A minibinder against dihydrofolate reductase

The starting design was a 63-residue minibinder that laid its first and third helices against dihydrofolate reductase from Myxococcota. Both the structures and the verdicts on whether a change helped, hurt or preserved binding came from computation, not measurement.

Target sequence: MTFDVVVAADLDWGIGQDQGLPWPRLRGDLAHFRRVTSTTVREGARNAIVMGRKTWESKEVAGKPLPRRLNVVVTRGALTLPEGAIAVGSLDAALALTGVETIFVVGGAGLFESALVDPRLRYIYLTRIEGRFGCDVVIPDLDTLGFVRDEKWEGEAIGDENGVKYRIERLRRSIVN

Starting binder: QLKYSNFGDYQLGKKAMFMYFMELKENGTEEDFEAFIKYLKKFPTKHAKYYIKRSKEELKKMQ

Backbone model:
């Protein structure tokens, strides 16, 4: 089963700090995240969002399942979860789930590291934050990993909110013989 | 296998740091991680500092 990534990164490929995101709230980016991860093709289907424990506990999620999506927390430890969330032991276990249409990996950095070397990774939904923030959590430079802008995707957007400019793109694997 | 002596004074870029870190996660020894941390401290960029932290976390799992 293939899966997608949803990530926002600044000019240094920073994705966060210990306690969450270092940039102000970007309503356009939040709406993008919700739309991409909630939209299904089949009527009555739902998607899964897959995250690490630190992301689940971040102030953006705060241990509350995001609605209309199966919330999947990757952890080896014991974790009490409310209705709407489940725990799995690995990315492989998350990708073995049935009864969901699309699986999105949404953070944190350790899970992104595993996702970026996995041949089942299909699309990266990348929000490019056009600034440098005090991130202490990073991902690699995605422009060097064999992904290219998916020019056929019609969801591209530019935002400028709260003093922060950003660009929403989708990346796909480069087709090279 | 990759060894700490393979890097010398060469400064790795972001992709190379990531790829080598992932190689060490798959096939590295405790000594390989220790050498990588020592190397990364020579060039303490934001990404190098991140991979020092990550490598220390991986070492802790191996011990």
């Amino acid at each position: 089963m293939t899966f997608d990534v949803v990530v926002a990164a600044d000019l240094d490929w920073g994705i966060g700090q210990d306690q969450g995101l270092p940039w102000p709230r970007l309503r356009g980016d939040l709406a993008h995240f919700r739309r991409v991860t909630s939209t299904t093709v089949r009527e009555g289907a739902r998607n899964a969002i897959v995250m690490g424990r630190k992301t689940w506990e971040s102030k953006e999620v705060a241990g509350k399942p995001l609605p209309r999506r199966l919330n999947v927390v990757v952890t080896r430890g014991a974790l009490t979860l409310p209705e709407g969330a489940i725990a799995v032991g690995s990315l492989d276990a998350a990708l073995a789930l049935t009864g969901v249409e699309t699986i999105f990996v949404v953070g944190g950095a350790g899970l992104f590291e595993s996702a970026l070397v996995d041949p089942r990774l299909r699309y990266i939904y990348l929000t490019r934050i056009e600034g440098r923030f005090g991130c202490d959590v990073v991902i690699p430079d995605l422009d060097t990993l064999g992904f290219v802008r998916d020019e056929k995707w019609e969801g591209e957007a530019i935002g400028d909110e709260n003093g922060v400019k950003y660009r929403i793109e989708r990346l796909r694997r480069s087709i090279v013989n | 296998q990759l060894k700490y002596s393979n890097f010398g004074d060469y400064q790795l870029g972001k992709k190379a740091m990531f790829m080598y870190f992932m190689e060490l996660k798959e096939n590295g020894t405790e000594e390989d991680f220790e050498a990588f941390i020592k190397y990364l401290k020579k060039f303490p960029t934001k990404h190098a500092k991140y991979y020092i932290k990550r490598s220390k976390e991986e070492l802790k799992k191996m011990q």

On the binder's first helix, F18 lay against target E113, L116, V117, P140 and L145. M22 touched target E113 and V117, K14 touched W13 and D141, and K15 touched T144 and L145. On the third helix, K46 and H47 bonded to target D12 and rested on V138, while Y50 covered target V137 and V138. Both Y50 and R54 engaged target E113. Each round modified the best design so far, called the reference.

The first round changed M to F at position 19, M to A at position 22, K to H at position 25 and K to G at position 46. It scored far below the reference, with no reliable pose. Alanine shortened the side chain covering target V117, and glycine could not make K46's salt bridge to target D12, but no single cause could be identified.

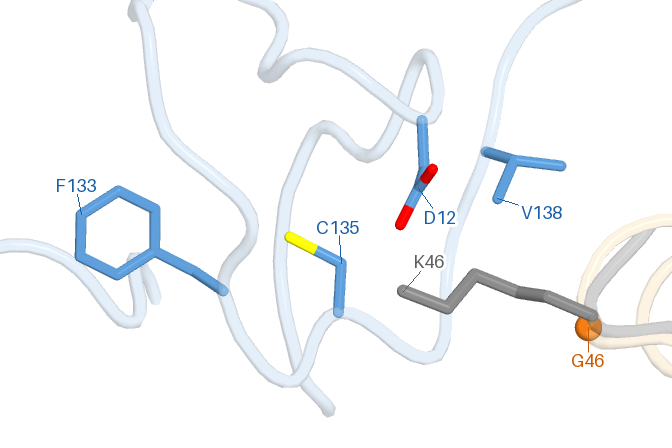
K to G at position 46, overlaid on the earlier pose near target D12 and V138, with the old side chain gray, the new orange and target residues blue. Each close-up shows one of several predicted models, with close polar atoms joined by dashes; some don't hold up in repeat predictions, and the text doesn't count them.

Next came K to R at position 14, F to G at position 18, F to M at position 21 and K to A at position 46. The modelled interface deteriorated sharply, and the binder's placement became uncertain. Losing the F18 ring from the greasy patch around target V117 and P140 was a plausible contributor.

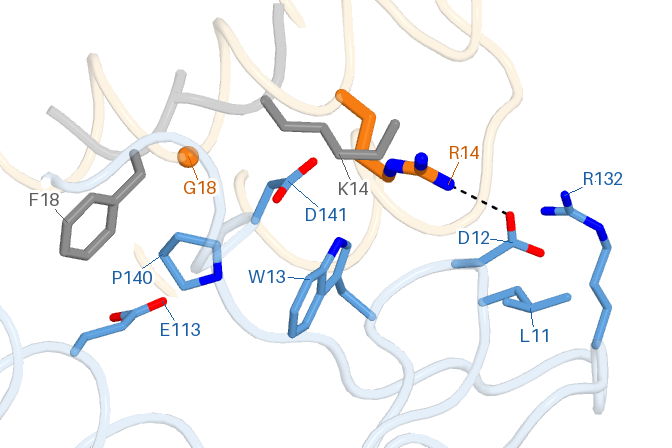
K to R at position 14 and F to G at position 18, with target W13, E113, P140 and D141.

Round three combined F to R at position 18, F to V at position 21, K to A at position 25 and Y to N at position 50, and scored far below the reference. No dependable complex emerged. Two aromatic rings that had covered hydrophobic target surface had become polar groups, probably a poor exchange.

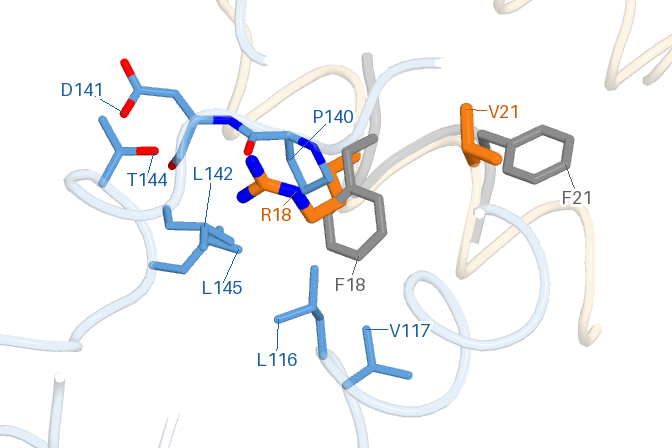
F to R at position 18 and F to V at position 21, overlaid on the earlier pose near target L116, V117 and L145.

With M to W at position 22 alone, the modelled interface deteriorated. Tryptophan kept methionine's contacts with target E113 and V117 and added S114, so lost contacts did not explain the result. Perhaps the rigid ring fitted less comfortably than the flexible chain.

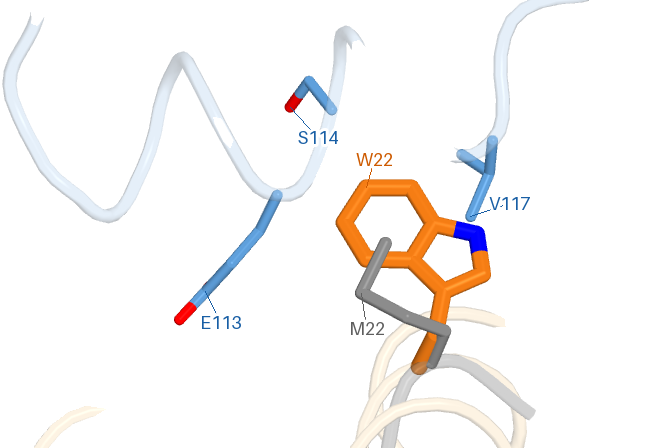
M to W at position 22, beside target E113, S114 and V117.

Round five made E to K at position 26, K to N at position 46, K to R at position 53 and L to I at position 59. It scored above the reference and replaced it. Position 46 gave up its salt bridge to target D12 and its contacts with F133 and V138 for a hydrogen bond to the backbone of C135. Position 53, which had only grazed target D18, now bonded to the backbone of D136. Amide and guanidinium groups both suit exposed backbone, so these bonds may have helped, though neither was tested alone. Positions 26 and 59 made no lasting contact.

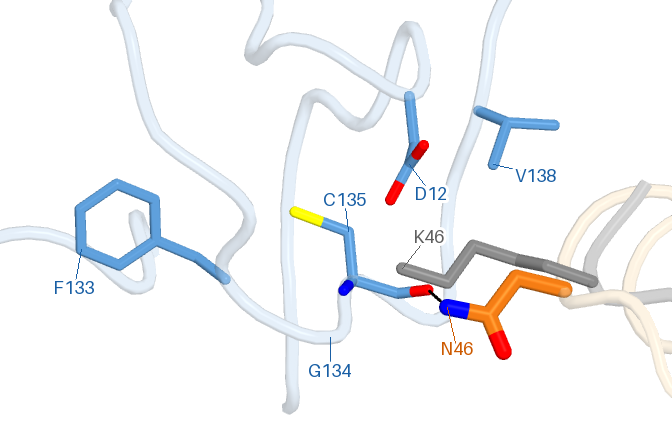
K to N at position 46, among target D12, F133, C135 and V138.

On that new reference came M to L at position 22, Y to H at position 51, R to M at position 53 and R to Q at position 54. The variant scored far lower and could not be placed with confidence. Methionine could not reproduce R53's bond to target D136, nor glutamine R54's salt bridge to E113, but the blame could not be divided.

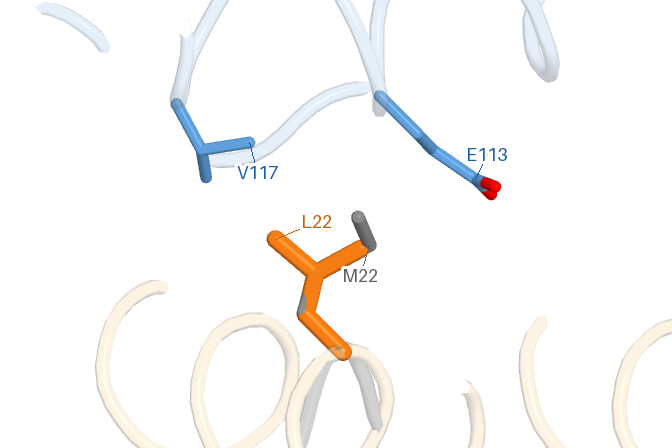
M to L at position 22, overlaid on the earlier pose near target E113 and V117.

Round seven tried M to E at position 22, H to S at position 47, Y to H at position 50 and R to K at position 54. The modelled interface deteriorated severely, leaving no trustworthy pose. Possible reasons included an acid introduced beside target E113 and smaller side chains over V138.

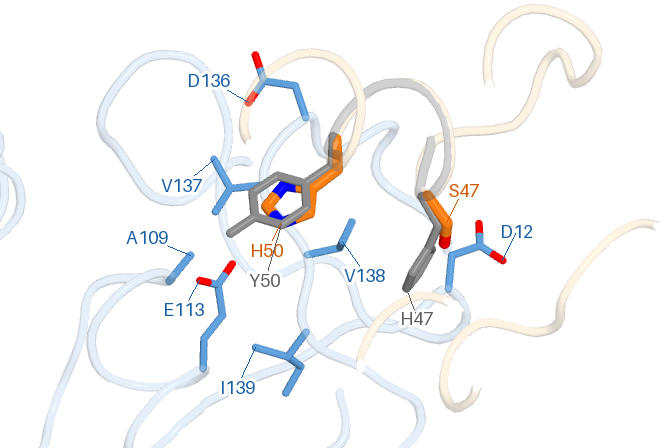
Y to H at position 50 and H to S at position 47, overlaid on the earlier pose near target D12, E113 and V138.

A single change, F to M at position 18, scored far below the reference. Phenylalanine had rested on target E113, V117 and P140, whereas with methionine no convincing pose was found. Since methionine is also hydrophobic, the patch seemed to need the breadth and rigidity of a ring.

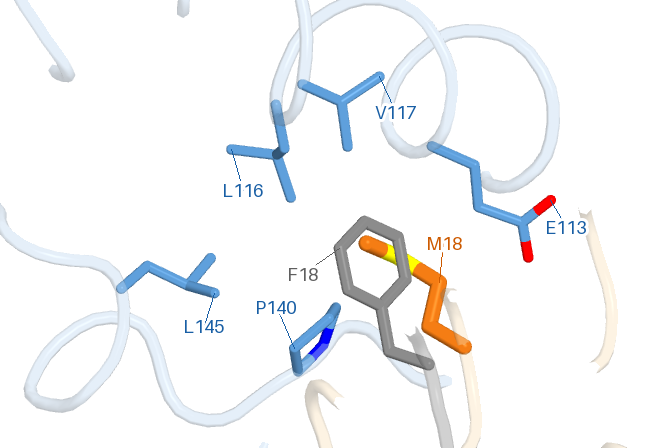
F to M at position 18, with target L116, V117, P140 and L145.

In round nine, K to S at position 15 improved the modelled interface and was carried forward. Lysine had simply leaned on target T144 and L145. Serine kept the L145 contact and hydrogen-bonded to T144 and the backbone of D141. Binder F18 regained a contact with L145 lost in round five, and M19 reached it too, suggesting that the smaller residue let the helix settle closer.

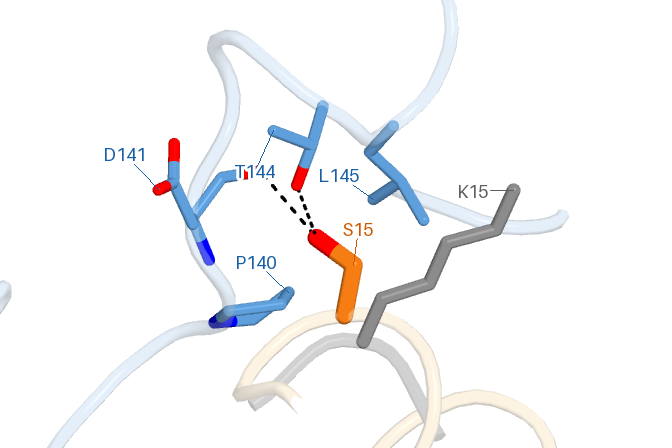
K to S at position 15, beside target D141, T144 and L145.

Round ten brought S to N at position 15, M to Y at position 19, M to R at position 22 and R to H at position 54, and scored below the reference. N15 still bonded to target D141 and T144, Y19 still touched L145, and R22 added a bond to the backbone of E113. However, position 54 lost its salt bridge, F18 left target L116, and H47 switched its backbone bond from D12 to I139. New hydrogen bonds did not guarantee a better fit.

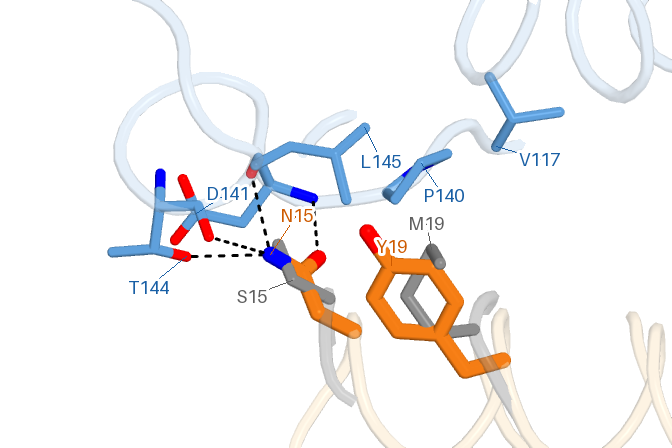
S to N at position 15 and M to Y at position 19, near target D141, T144 and L145.

After S to A at position 15, the design scored about level with the reference, which kept its serine. Alanine touched target T144 and L145 without either hydrogen bond. That suggested serine's advantage over lysine lay mainly in its small size.

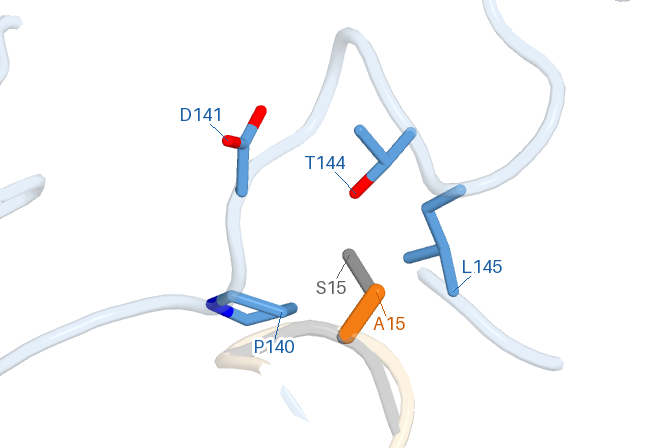
S to A at position 15, beside target D141, T144 and L145.

Round twelve changed M to F at position 22, K to N at position 25, Y to I at position 50 and R to K at position 54. The modelled interface deteriorated greatly. K54 preserved a salt bridge to target E113, but F22, N25 and I50 all lost touch with that residue, which in the reference also formed a salt bridge with K25. I50 touched target D136 and V138 but no longer A109 or V137. New bonds from binder K14 and N46 to target D12 apparently could not compensate.

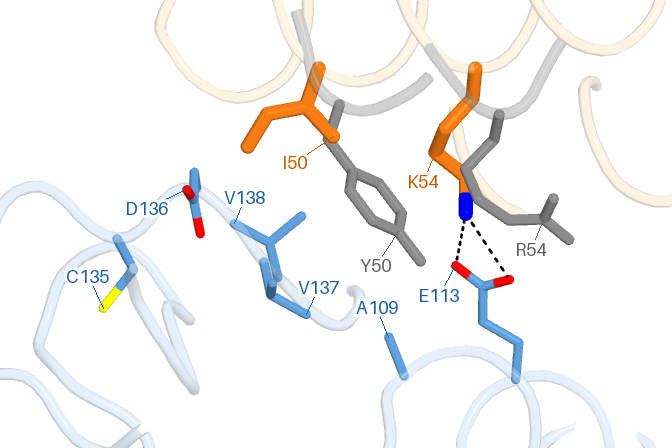
Y to I at position 50 and R to K at position 54, with target A109, E113, V137 and V138.

Changing P to D at position 44 left the modelled interface essentially unchanged, and it was not kept. Neither residue at this binder loop position made sustained contact with the target.

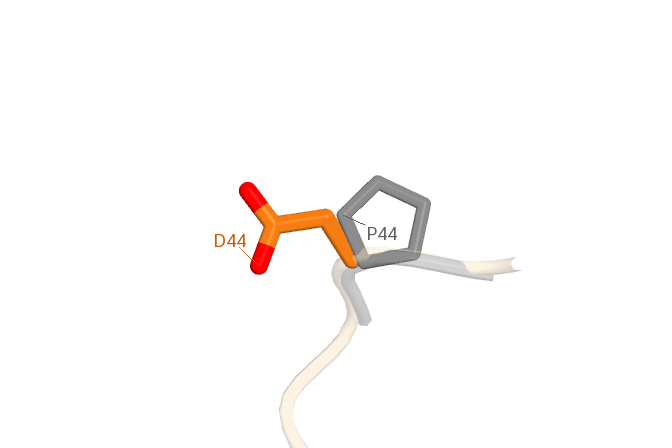
P to D at position 44, with no target residue close enough to draw.

K to D at position 3 scored on a par with the reference and was also set aside. The charge reversal fell in a binder loop that did not engage the target before or after.

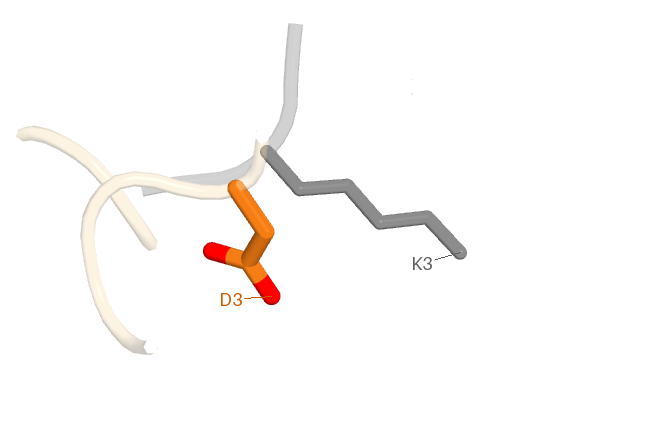
K to D at position 3, with no target residue in range.

Round fifteen, R to E at position 54, scored far below the reference. The salt bridge to target E113 vanished, the glutamate found no steady partner, and the pose shifted. Repulsion between the two acids was a likely explanation.

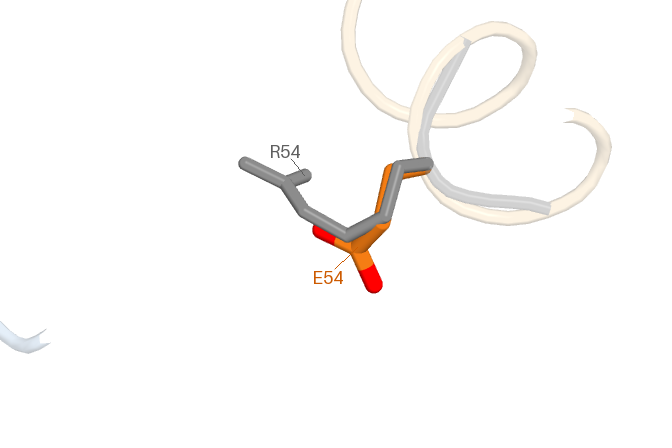
R to E at position 54, with the old binder overlaid on the new pose and no target residue near enough to show.

Then came N to W at position 46, H to E at position 47, Y to M at position 50 and R to S at position 54. The modelled interface deteriorated drastically, with no credible pose. Together these replaced side chains that had bonded to target C135, D12 and E113, and put an acid near D12.

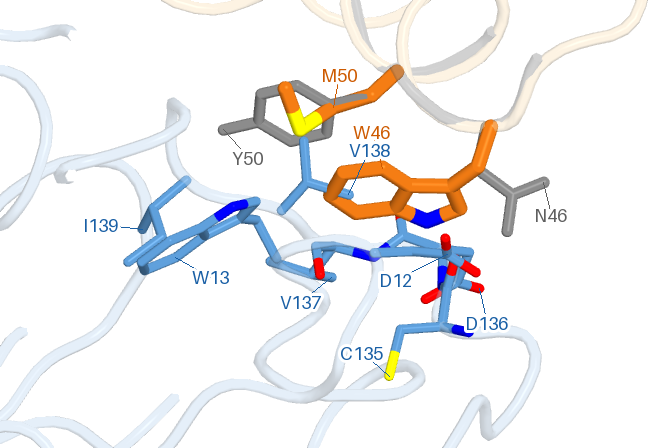
Y to M at position 50 and N to W at position 46, overlaid on the earlier pose near target C135, V137 and V138.

With K to R at position 25, the modelled interface held steady, and lysine stayed. Arginine made the same salt bridge to target E113, so either positive side chain appeared to serve.

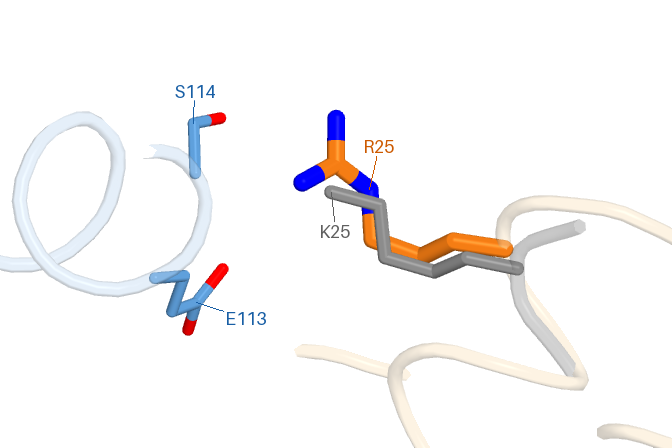
K to R at position 25, beside target E113 and S114.

Round eighteen, R to S at position 54, scored about the same as the reference and was not adopted. The salt bridge disappeared, while binder Y50 gained packing against target E113. The bridge therefore looked dispensable, and glutamate's earlier cost more likely came from its negative charge.

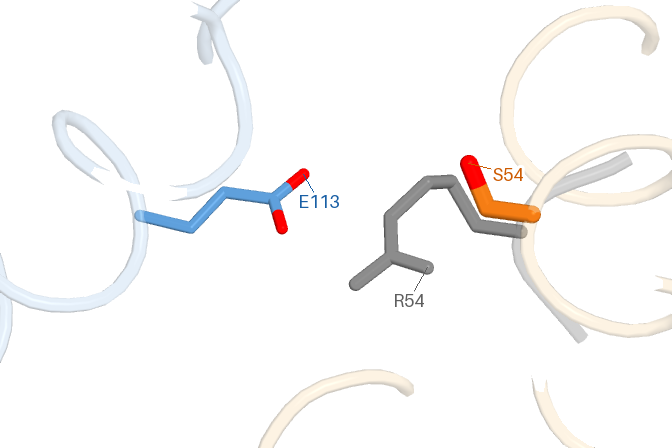
R to S at position 54, near target E113.

Round nineteen combined Q to M at position 1, S to K at position 15, F to N at position 18 and T to S at position 29. It scored far below the reference, without a reliable pose. Positions 1 and 29 had made no steady contact, so the likelier causes were the return of lysine beside target T144 and the loss of the F18 ring.

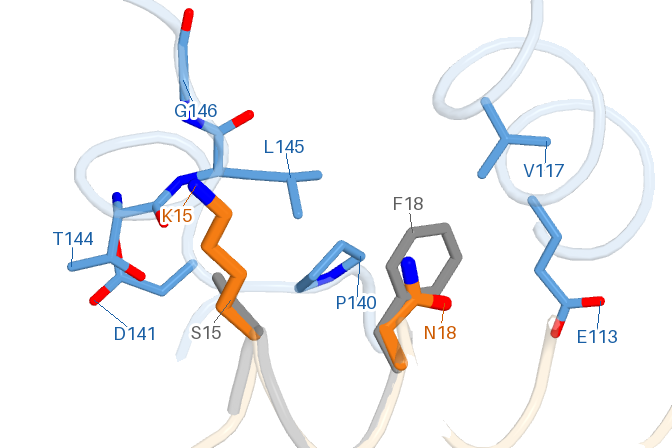
F to N at position 18 and S to K at position 15, overlaid on the earlier pose near target V117, P140, T144 and L145.

The best design overall was the one from round nine, carrying K26, N46, R53 and I59 from round five together with S15. It scored far above the start, with a confidently predicted interface.

Final binder: QLKYSNFGDYQLGKSAMFMYFMELKKNGTEEDFEAFIKYLKKFPTNHAKYYIRRSKEEIKKMQ

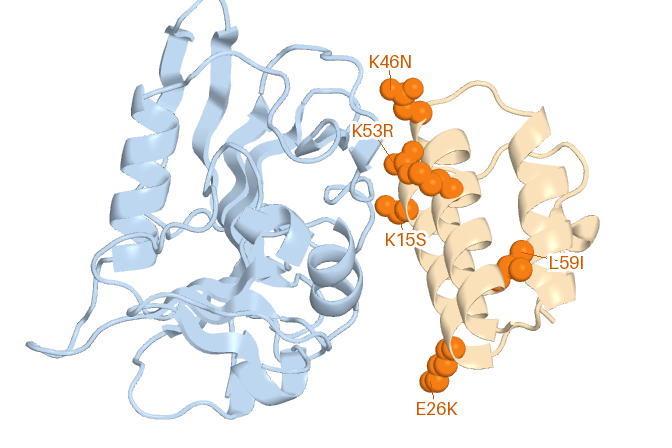
The whole final complex, with the target pale blue, the binder pale orange and side chains that differ from the start as orange spheres.

For this target, the predictions favored phenylalanine at binder position 18, covering target L116, V117, P140 and L145, where even methionine was a poor substitute. They preferred a small residue, serine or alanine, at position 15 beside target T144, and methionine over tryptophan at position 22. On the third helix they supported keeping H47 and Y50 over target V138, with N46 and R53 bonding to the backbone of C135 and D136, although those positions were only changed in groups. Around target E113, they accepted lysine or arginine at position 25 and arginine or serine at position 54. Above all, they argued against removing the ring at position 18 or placing an acid at position 54.